# Designing a minibinder for an archaeal winged helix protein

The target is an ArnR1-like winged helix-turn-helix domain-containing protein from Archaea.

Target sequence: MSLEFLTRSDVREILFELMWGDRFVRDLKTKTSSDDEFIEIKKRLLEDELVYDLRGDNNSPYLSLTDKGVAIVNRLYEVERILEGEDIDAD

Starting binder sequence: MTLEEFFEMLIEQFKGDVGFDEAARAFLQRAFDAFVAQGLSRRAISHELRAAYMIYQKEMRRRRSQ

Predicted structure:
């Protein structure tokens, strides 16, 4: 896994969705510019063991973060907040 | 944004979870109220709720598999 991959906005949006819980693939596809791009991102996430590829009711595919994925996402989120200057009181 | 509006905004994010249900919402409400009472900032509340929810859902999946 390259650090450059984790800096992509579409990858970050997918990962940040998953930090709130599991997501159906159909809901994650909206974060990418095309289905082909989503397929490549999912392949990379699976290869790097950041996600589980699971099936829900009606055999609907969904993604869930691994423990490694949770650790990476939390740190990525903190880095992004620091870079955006998130010491602003957002009330 | 009121605390109630903030909680509902957070719930909209958790509602997307495949395992989200009425019991999960009730858990999140109780945890939210406890974190507010502790004086946590809204950022800290968001972080702590996500952590607590992950543990809660892991436990619920474990119980269902028994």
């Amino acid at each position: 896994m390259s650090l450059e991959f984790l800096t992509r906005s579409d990858v970050r949006e997918i990962l940040f969705e998953l930090m709130w819980g599991d997501r159906f693939v159909r809901d994650l596809k909206t974060k990418t510019s095309s289905d082909d791009e989503f397929i490549e991102i999912k392949k990379r996430l699976l290869e790097d063991e950041l996600v589980y590829d699971l099936r829900g009711d009606n055999n609907s595919p969904y993604l869930s973060l691994t423990d490694k994925g949770v650790a990476i996402v939390n740190r990525l989120y903190e880095v992004e907040r620091i870079l955006e200057g998130e010491d602003i009181d957002a009330d | 944004m009121t605390l109630e509006e903030f909680f509902e905004m957070l719930i909209e994010q958790f509602k997307g979870d495949v395992g989200f249900d009425e019991a999960a919402r009730a858990f999140l409400q109780r945890a939210f109220d406890a974190f507010v009472a502790q004086g946590l900032s809204r950022r800290a509340i968001s972080h702590e709720l996500r952590a607590a929810y992950m543990i809660y859902q892991k436990e619920m999946r474990r119980r269902r598999s028994q």

All structures and changes in binding described here come from computation, and none has been checked by experiment.

## The binder's loop and its flanking helices

Q: Where does the V18->R variant stand relative to the starting design, our first incumbent?

A: Far behind it in predicted binding. In the binder's loop, V18 forms a backbone-to-backbone hydrogen bond with target D22 and nestles against D22, R23, F24 and Y62. With arginine, the binder has no reliable modelled position on the target. A long, positive side chain probably fits poorly in this partly aromatic patch beside target R23.

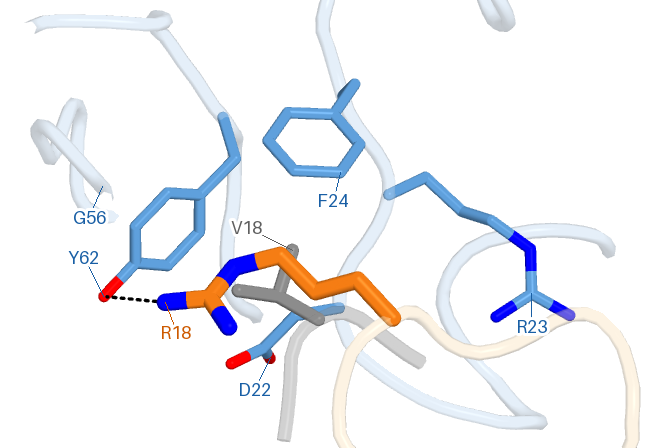
V18->R with target D22, R23, F24, G56 and Y62, showing the old side chain in gray, the new one in orange and the target's residues in blue. In every panel, a dashed line is a polar contact in that particular model; some don't hold up in repeat predictions, and the text doesn't count them.

Q: Does R42->Y make this a better binder?

A: No, it is predicted to be about the same. Neither arginine nor tyrosine keeps a lasting contact with the target from this spot on the binder's helix 3, and the incumbent stays.

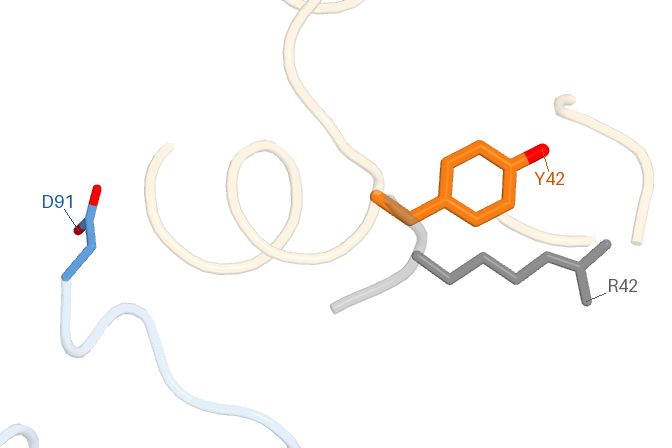
R42->Y, shown with target D91.

Q: Is Q13->H deleterious to binding?

A: No, it is predicted to be highly advantageous, and this variant becomes the incumbent. In the binder's helix 1, both glutamine and histidine rest against target W20 and hydrogen-bond to target R23 through their backbone. The flat histidine ring may suit tryptophan better, but the unchanged contacts do not explain so large a gain.

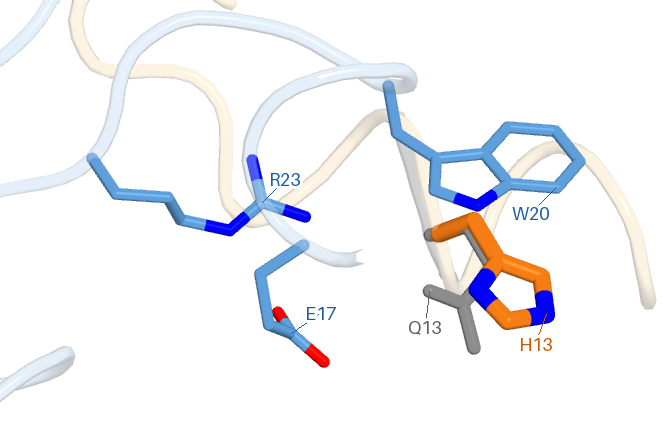
Q13->H with target E17, W20 and R23.

Q: Would combining G16->P, S46->Y and R50->Q hurt the binder's grip?

A: Yes, it is expected to weaken binding severely, and no convincing bound arrangement emerges. In the incumbent, the G16 backbone hydrogen-bonds to target R23, S46 grazes target W20, and R50 lies against target M19 and W20. Proline could distort the end of helix 1, tyrosine could crowd the tryptophan, and glutamine could cover less surface than arginine. Any of them might be responsible.

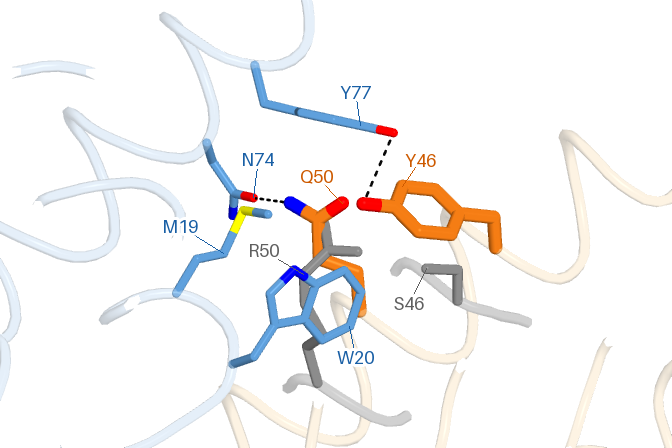
R50->Q and S46->Y with target M19, W20, N74 and Y77.

Q: Should the D17->S variant be considered a downgrade from the incumbent?

A: No, it is a large predicted upgrade and takes over as the incumbent. Binder D17 touches target G21 and hydrogen-bonds to the backbone of target D22, but this brings two negative side chains close together. Serine keeps the G21 contact while shedding both the hydrogen bond and the charge, so relief from repulsion plausibly outweighs the lost bond.

Elsewhere, binder S41 gains packing and a hydrogen bond with target D91, binder R43 bonds to the backbone of target D87, and binder M54 leaves target V70.

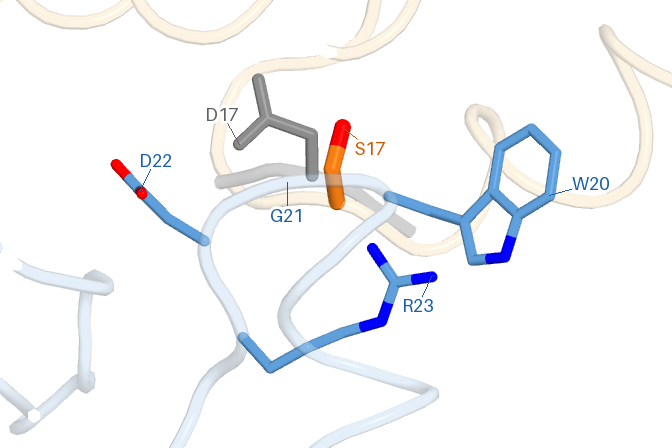
D17->S with target W20, G21, D22 and R23.

Q: Where does a variant with H13->M, V18->Y and M54->L stand against the incumbent?

A: Behind it, by prediction. Binder M13 retains the histidine's contacts. Y18 keeps the backbone bond to target D22 and stops packing against R23, reaching target G56 and D57 and hydrogen-bonding to the latter. At binder position 54, methionine's packing against target L65 gives way to glancing contacts with target L18, M19, G21 and V70.

Binder Y53 also meets target W20, while binder S41 loses its bond to target D91. The new contacts evidently do not compensate, though no single replacement can be blamed.

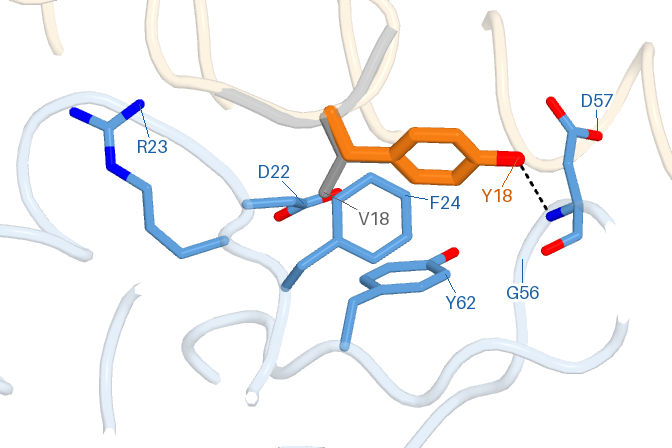
V18->Y with target D22, R23, F24, G56, D57 and Y62.

## Along the binder's helix 3

Q: Does M54->Q improve the binder?

A: No, computed binding is essentially unchanged, so methionine stays. Glutamine exchanges the contact with target L65 for one with V70 and a hydrogen bond to the backbone of target L18. Meanwhile, binder S41 lets go of target D91, and binder R43 loses a bond to the backbone of target I88. The gains and losses may simply cancel.

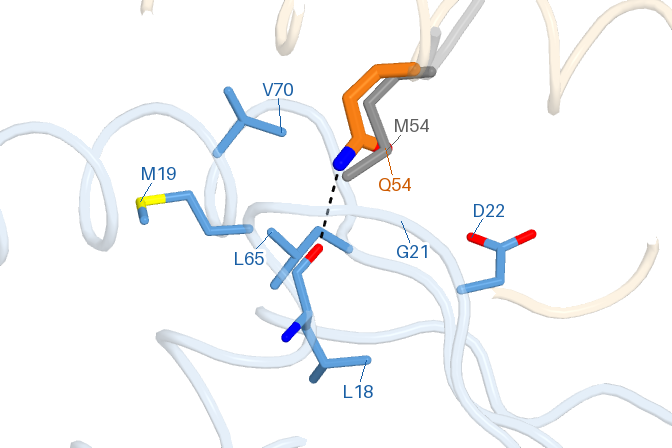
M54->Q with target L18, M19, G21, D22, L65 and V70.

Q: Is the combination of R43->W, M54->H and I55->E deleterious?

A: No, it is predicted to be advantageous, and all three replacements enter the incumbent. Binder W43 gives up arginine's hydrogen bonds to the backbone of target D87 and I88, and spreads across target Y77, E78, R81 and I88. Binder H54 keeps the contact with target L65, adds V70 and hydrogen-bonds to D67.

There are possible costs too. Binder E55 puts a negative charge near target D67, where isoleucine has no stable contact, and binder S41 parts from target D91. The gain belongs to the set, and need not come from every member.

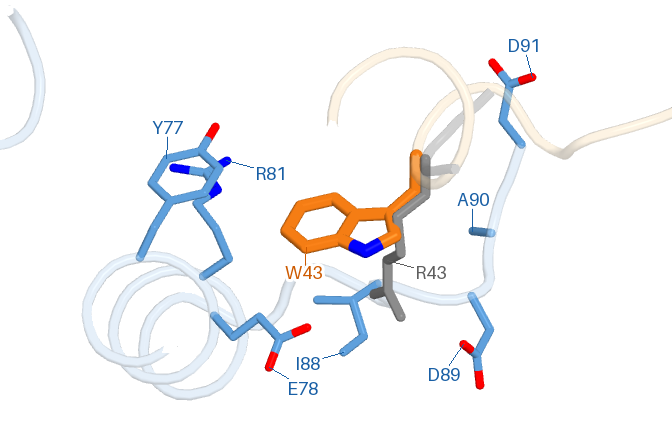
R43->W with target Y77, E78, R81, I88, D89, A90 and D91.

Q: Would R42->P loosen the binder's grip?

A: No, modelled binding holds steady, and the incumbent is retained. Neither residue engages the target consistently. Proline often disrupts helices, but is probably tolerated here because position 42 lies near the start of helix 3.

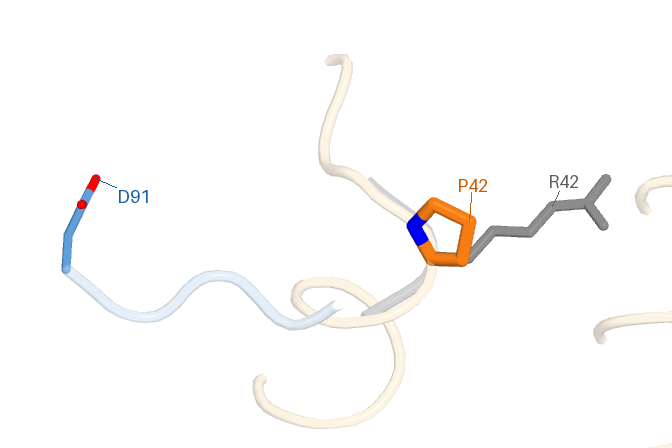
R42->P, shown with target D91.

Q: Should W43->V count as a downgrade?

A: No, it is predicted to be a lateral move, and W43 stays. Valine touches only target R81, giving up Y77, E78 and I88 at no apparent cost. This suggests that the broad tryptophan contact is not essential to the incumbent's advantage.

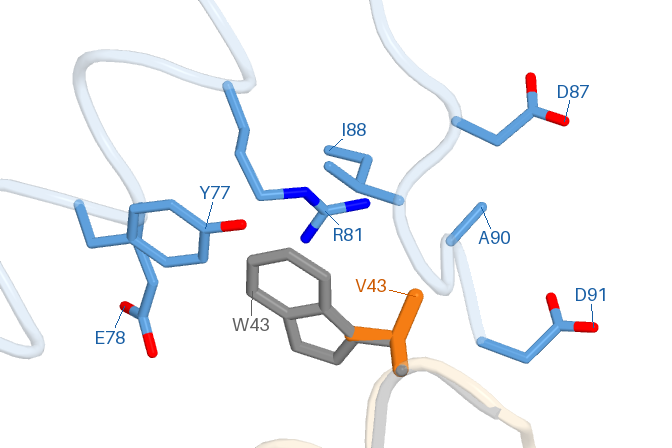
W43->V with target Y77, E78, R81, D87, I88, A90 and D91.

Q: Where does the variant carrying R42->Y, W43->R and S46->E stand?

A: Level with the incumbent in predicted binding, so it is not carried forward. Binder Y42 finds no lasting partner, and R43 trades the broad tryptophan contact for one with the similarly charged target R81. Where serine only brushes target W20, binder E46 settles against it and hydrogen-bonds to target Y77. These effects may offset each other, or each may matter little.

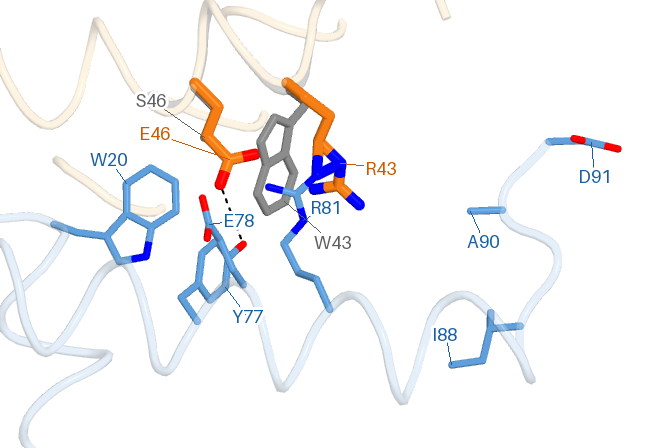
W43->R and S46->E with target W20, Y77, E78, R81, I88, A90 and D91.

Q: Does H54->R make for a better binder?

A: No, the prediction is much the same, and histidine remains. Arginine keeps the contact with target V70, forms a salt bridge with D67 and hydrogen-bonds to the L65 backbone. Binder E55 no longer sits close to target D67, but hydrogen bonds from binder R50 to target N74 and from binder R61 to target S64 disappear. Those losses may absorb any benefit from the better charge pairing.

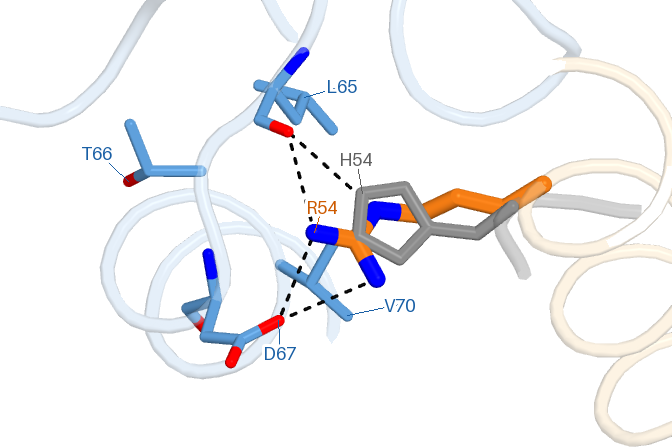
H54->R with target L65, T66, D67 and V70.

## Helices 1 and 3 across the binding face

Q: Is G16->S deleterious to binding?

A: No, it is computed to be neutral, and glycine stays. At the end of the binder's helix 1, both residues merely skim target D22 and R23. There seems to be room for a small side chain, but little for it to do.

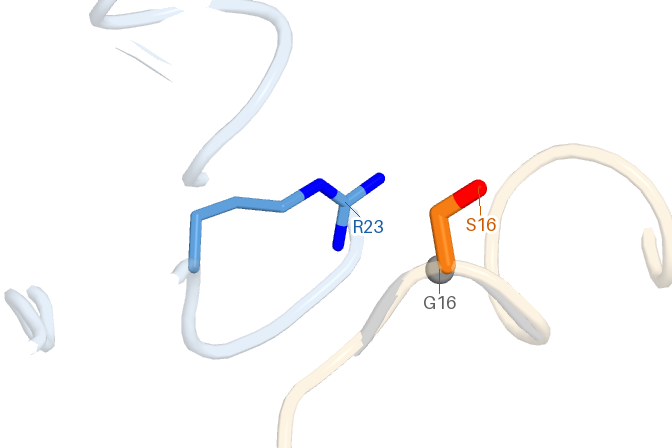
G16->S, shown with target R23.

Q: Would H13->R, W43->R and H54->R together hurt the binder's grip?

A: No, binding is expected to hold steady, leaving the incumbent in place. Binder R13 preserves the contacts with target W20 and R23. Binder R43 forms salt bridges with target E78 and D91, although it lies near the positive R81, and binder R54 again pairs with target D67.

The backbone of binder K15 gains a bond to target R23, and binder E55 is no longer near target D67. Against that, binder R50 loses its bond to target N74 and binder K58 its salt bridge to D67. Overall, the new salt bridges bring no predicted gain.

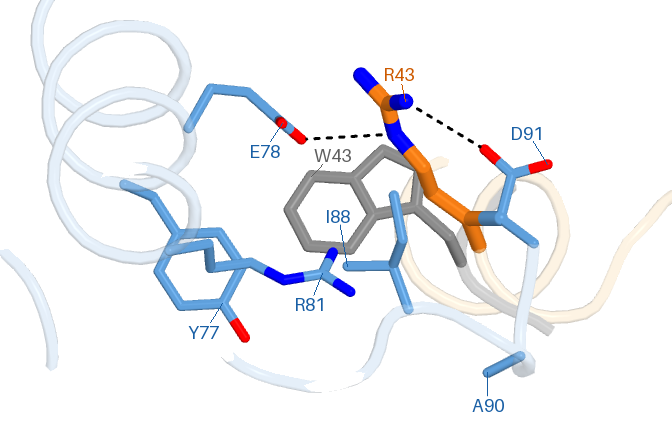
W43->R with target Y77, E78, R81, I88, A90 and D91.

Q: Is the R42->M variant a downgrade from the incumbent?

A: No, it is a sideways step in predicted binding, and arginine is kept. Like tyrosine and proline at this binder position, methionine makes no persistent contact with the target, which probably explains the indifference.

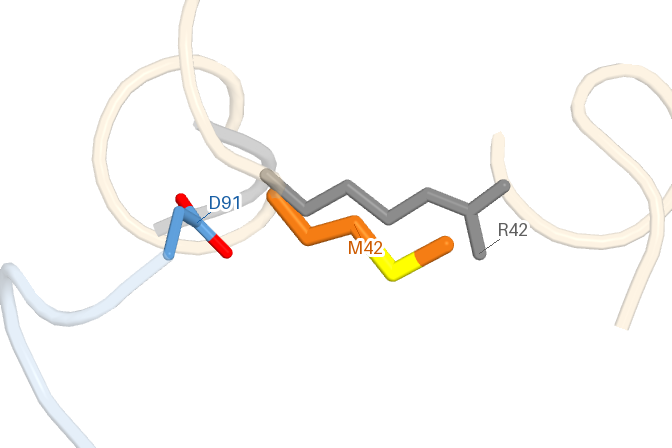
R42->M, shown with target D91.

Q: Where does a variant with R50->S, Q57->N and K58->N stand against the incumbent?

A: Far behind in predicted binding. All three replacements shorten side chains on the binder's helix 3. S50 still touches target M19 and bonds to its backbone, but loses target W20 and N74. N57 only brushes target D22, losing glutamine's hydrogen bond to that backbone, and N58 gives up the salt bridge to target D67.

Binder S17 gains a bond to the backbone of target D22, and binder H47 meets target N74 and Y77, without rescuing the variant. Lost reach and lost positive charge are both plausible causes, and the three replacements cannot be separated.

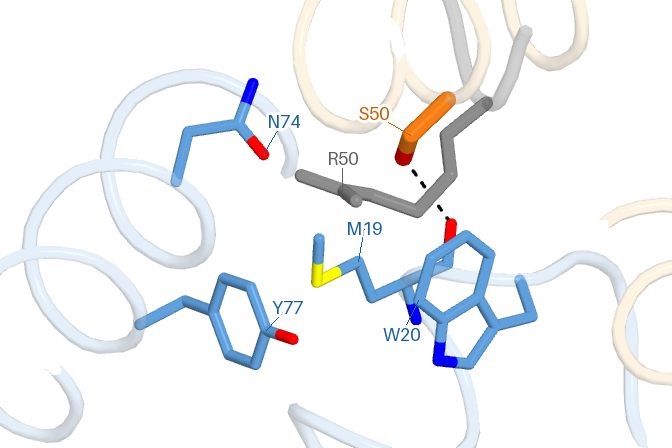
R50->S with target M19, W20, N74 and Y77.

## The interface as a whole

The best design overall carries Q13->H, D17->S, R43->W, M54->H and I55->E, and is predicted to bind far better than the start, with a confidently modelled interface.

Final binder sequence: MTLEEFFEMLIEHFKGSVGFDEAARAFLQRAFDAFVAQGLSRWAISHELRAAYHEYQKEMRRRRSQ

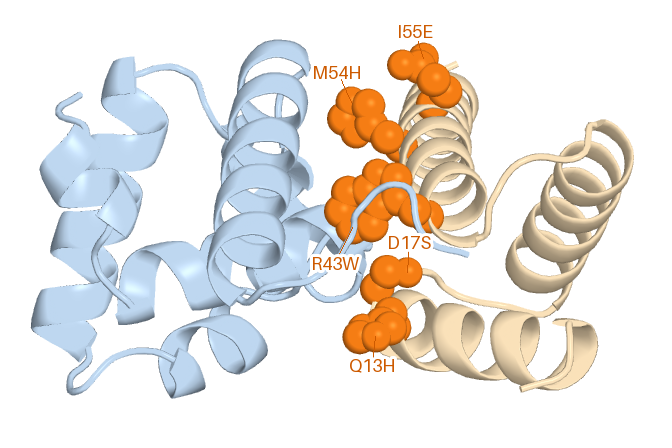
The whole final complex, with the target in pale blue, the binder in pale orange and the side chains that differ from the start as orange spheres.

The predictions favor a binder that wraps the target's stretch from M19 to F24. Binder L10, H13, F14 and R50 surround target W20 with rings and long carbon chains. Histidine does much better than glutamine at position 13, though arginine is tolerated in one combination. In the binder's loop, the preference is for small, uncharged serine at 17 and compact, hydrophobic valine at 18, whose backbone pairs with target D22.

On helix 3, the favored arrangement uses long, polar side chains, many of them positive. Binder R50 reaches target N74, binder Q57 and R61 engage target D22, binder H54 and K58 meet target D67, and binder R64 pairs with target D57. Histidine and arginine serve about equally at binder position 54, while positions 42 and 43 accept quite different residues.

The predictions argue most directly against aspartate at binder position 17, beside the acidic target D22, and arginine at 18. They also caution against shortening 50, 57 and 58 together. Both variants that replace binder R50 fare far worse, so it is prudent to keep it, although each carries other replacements that could be at fault.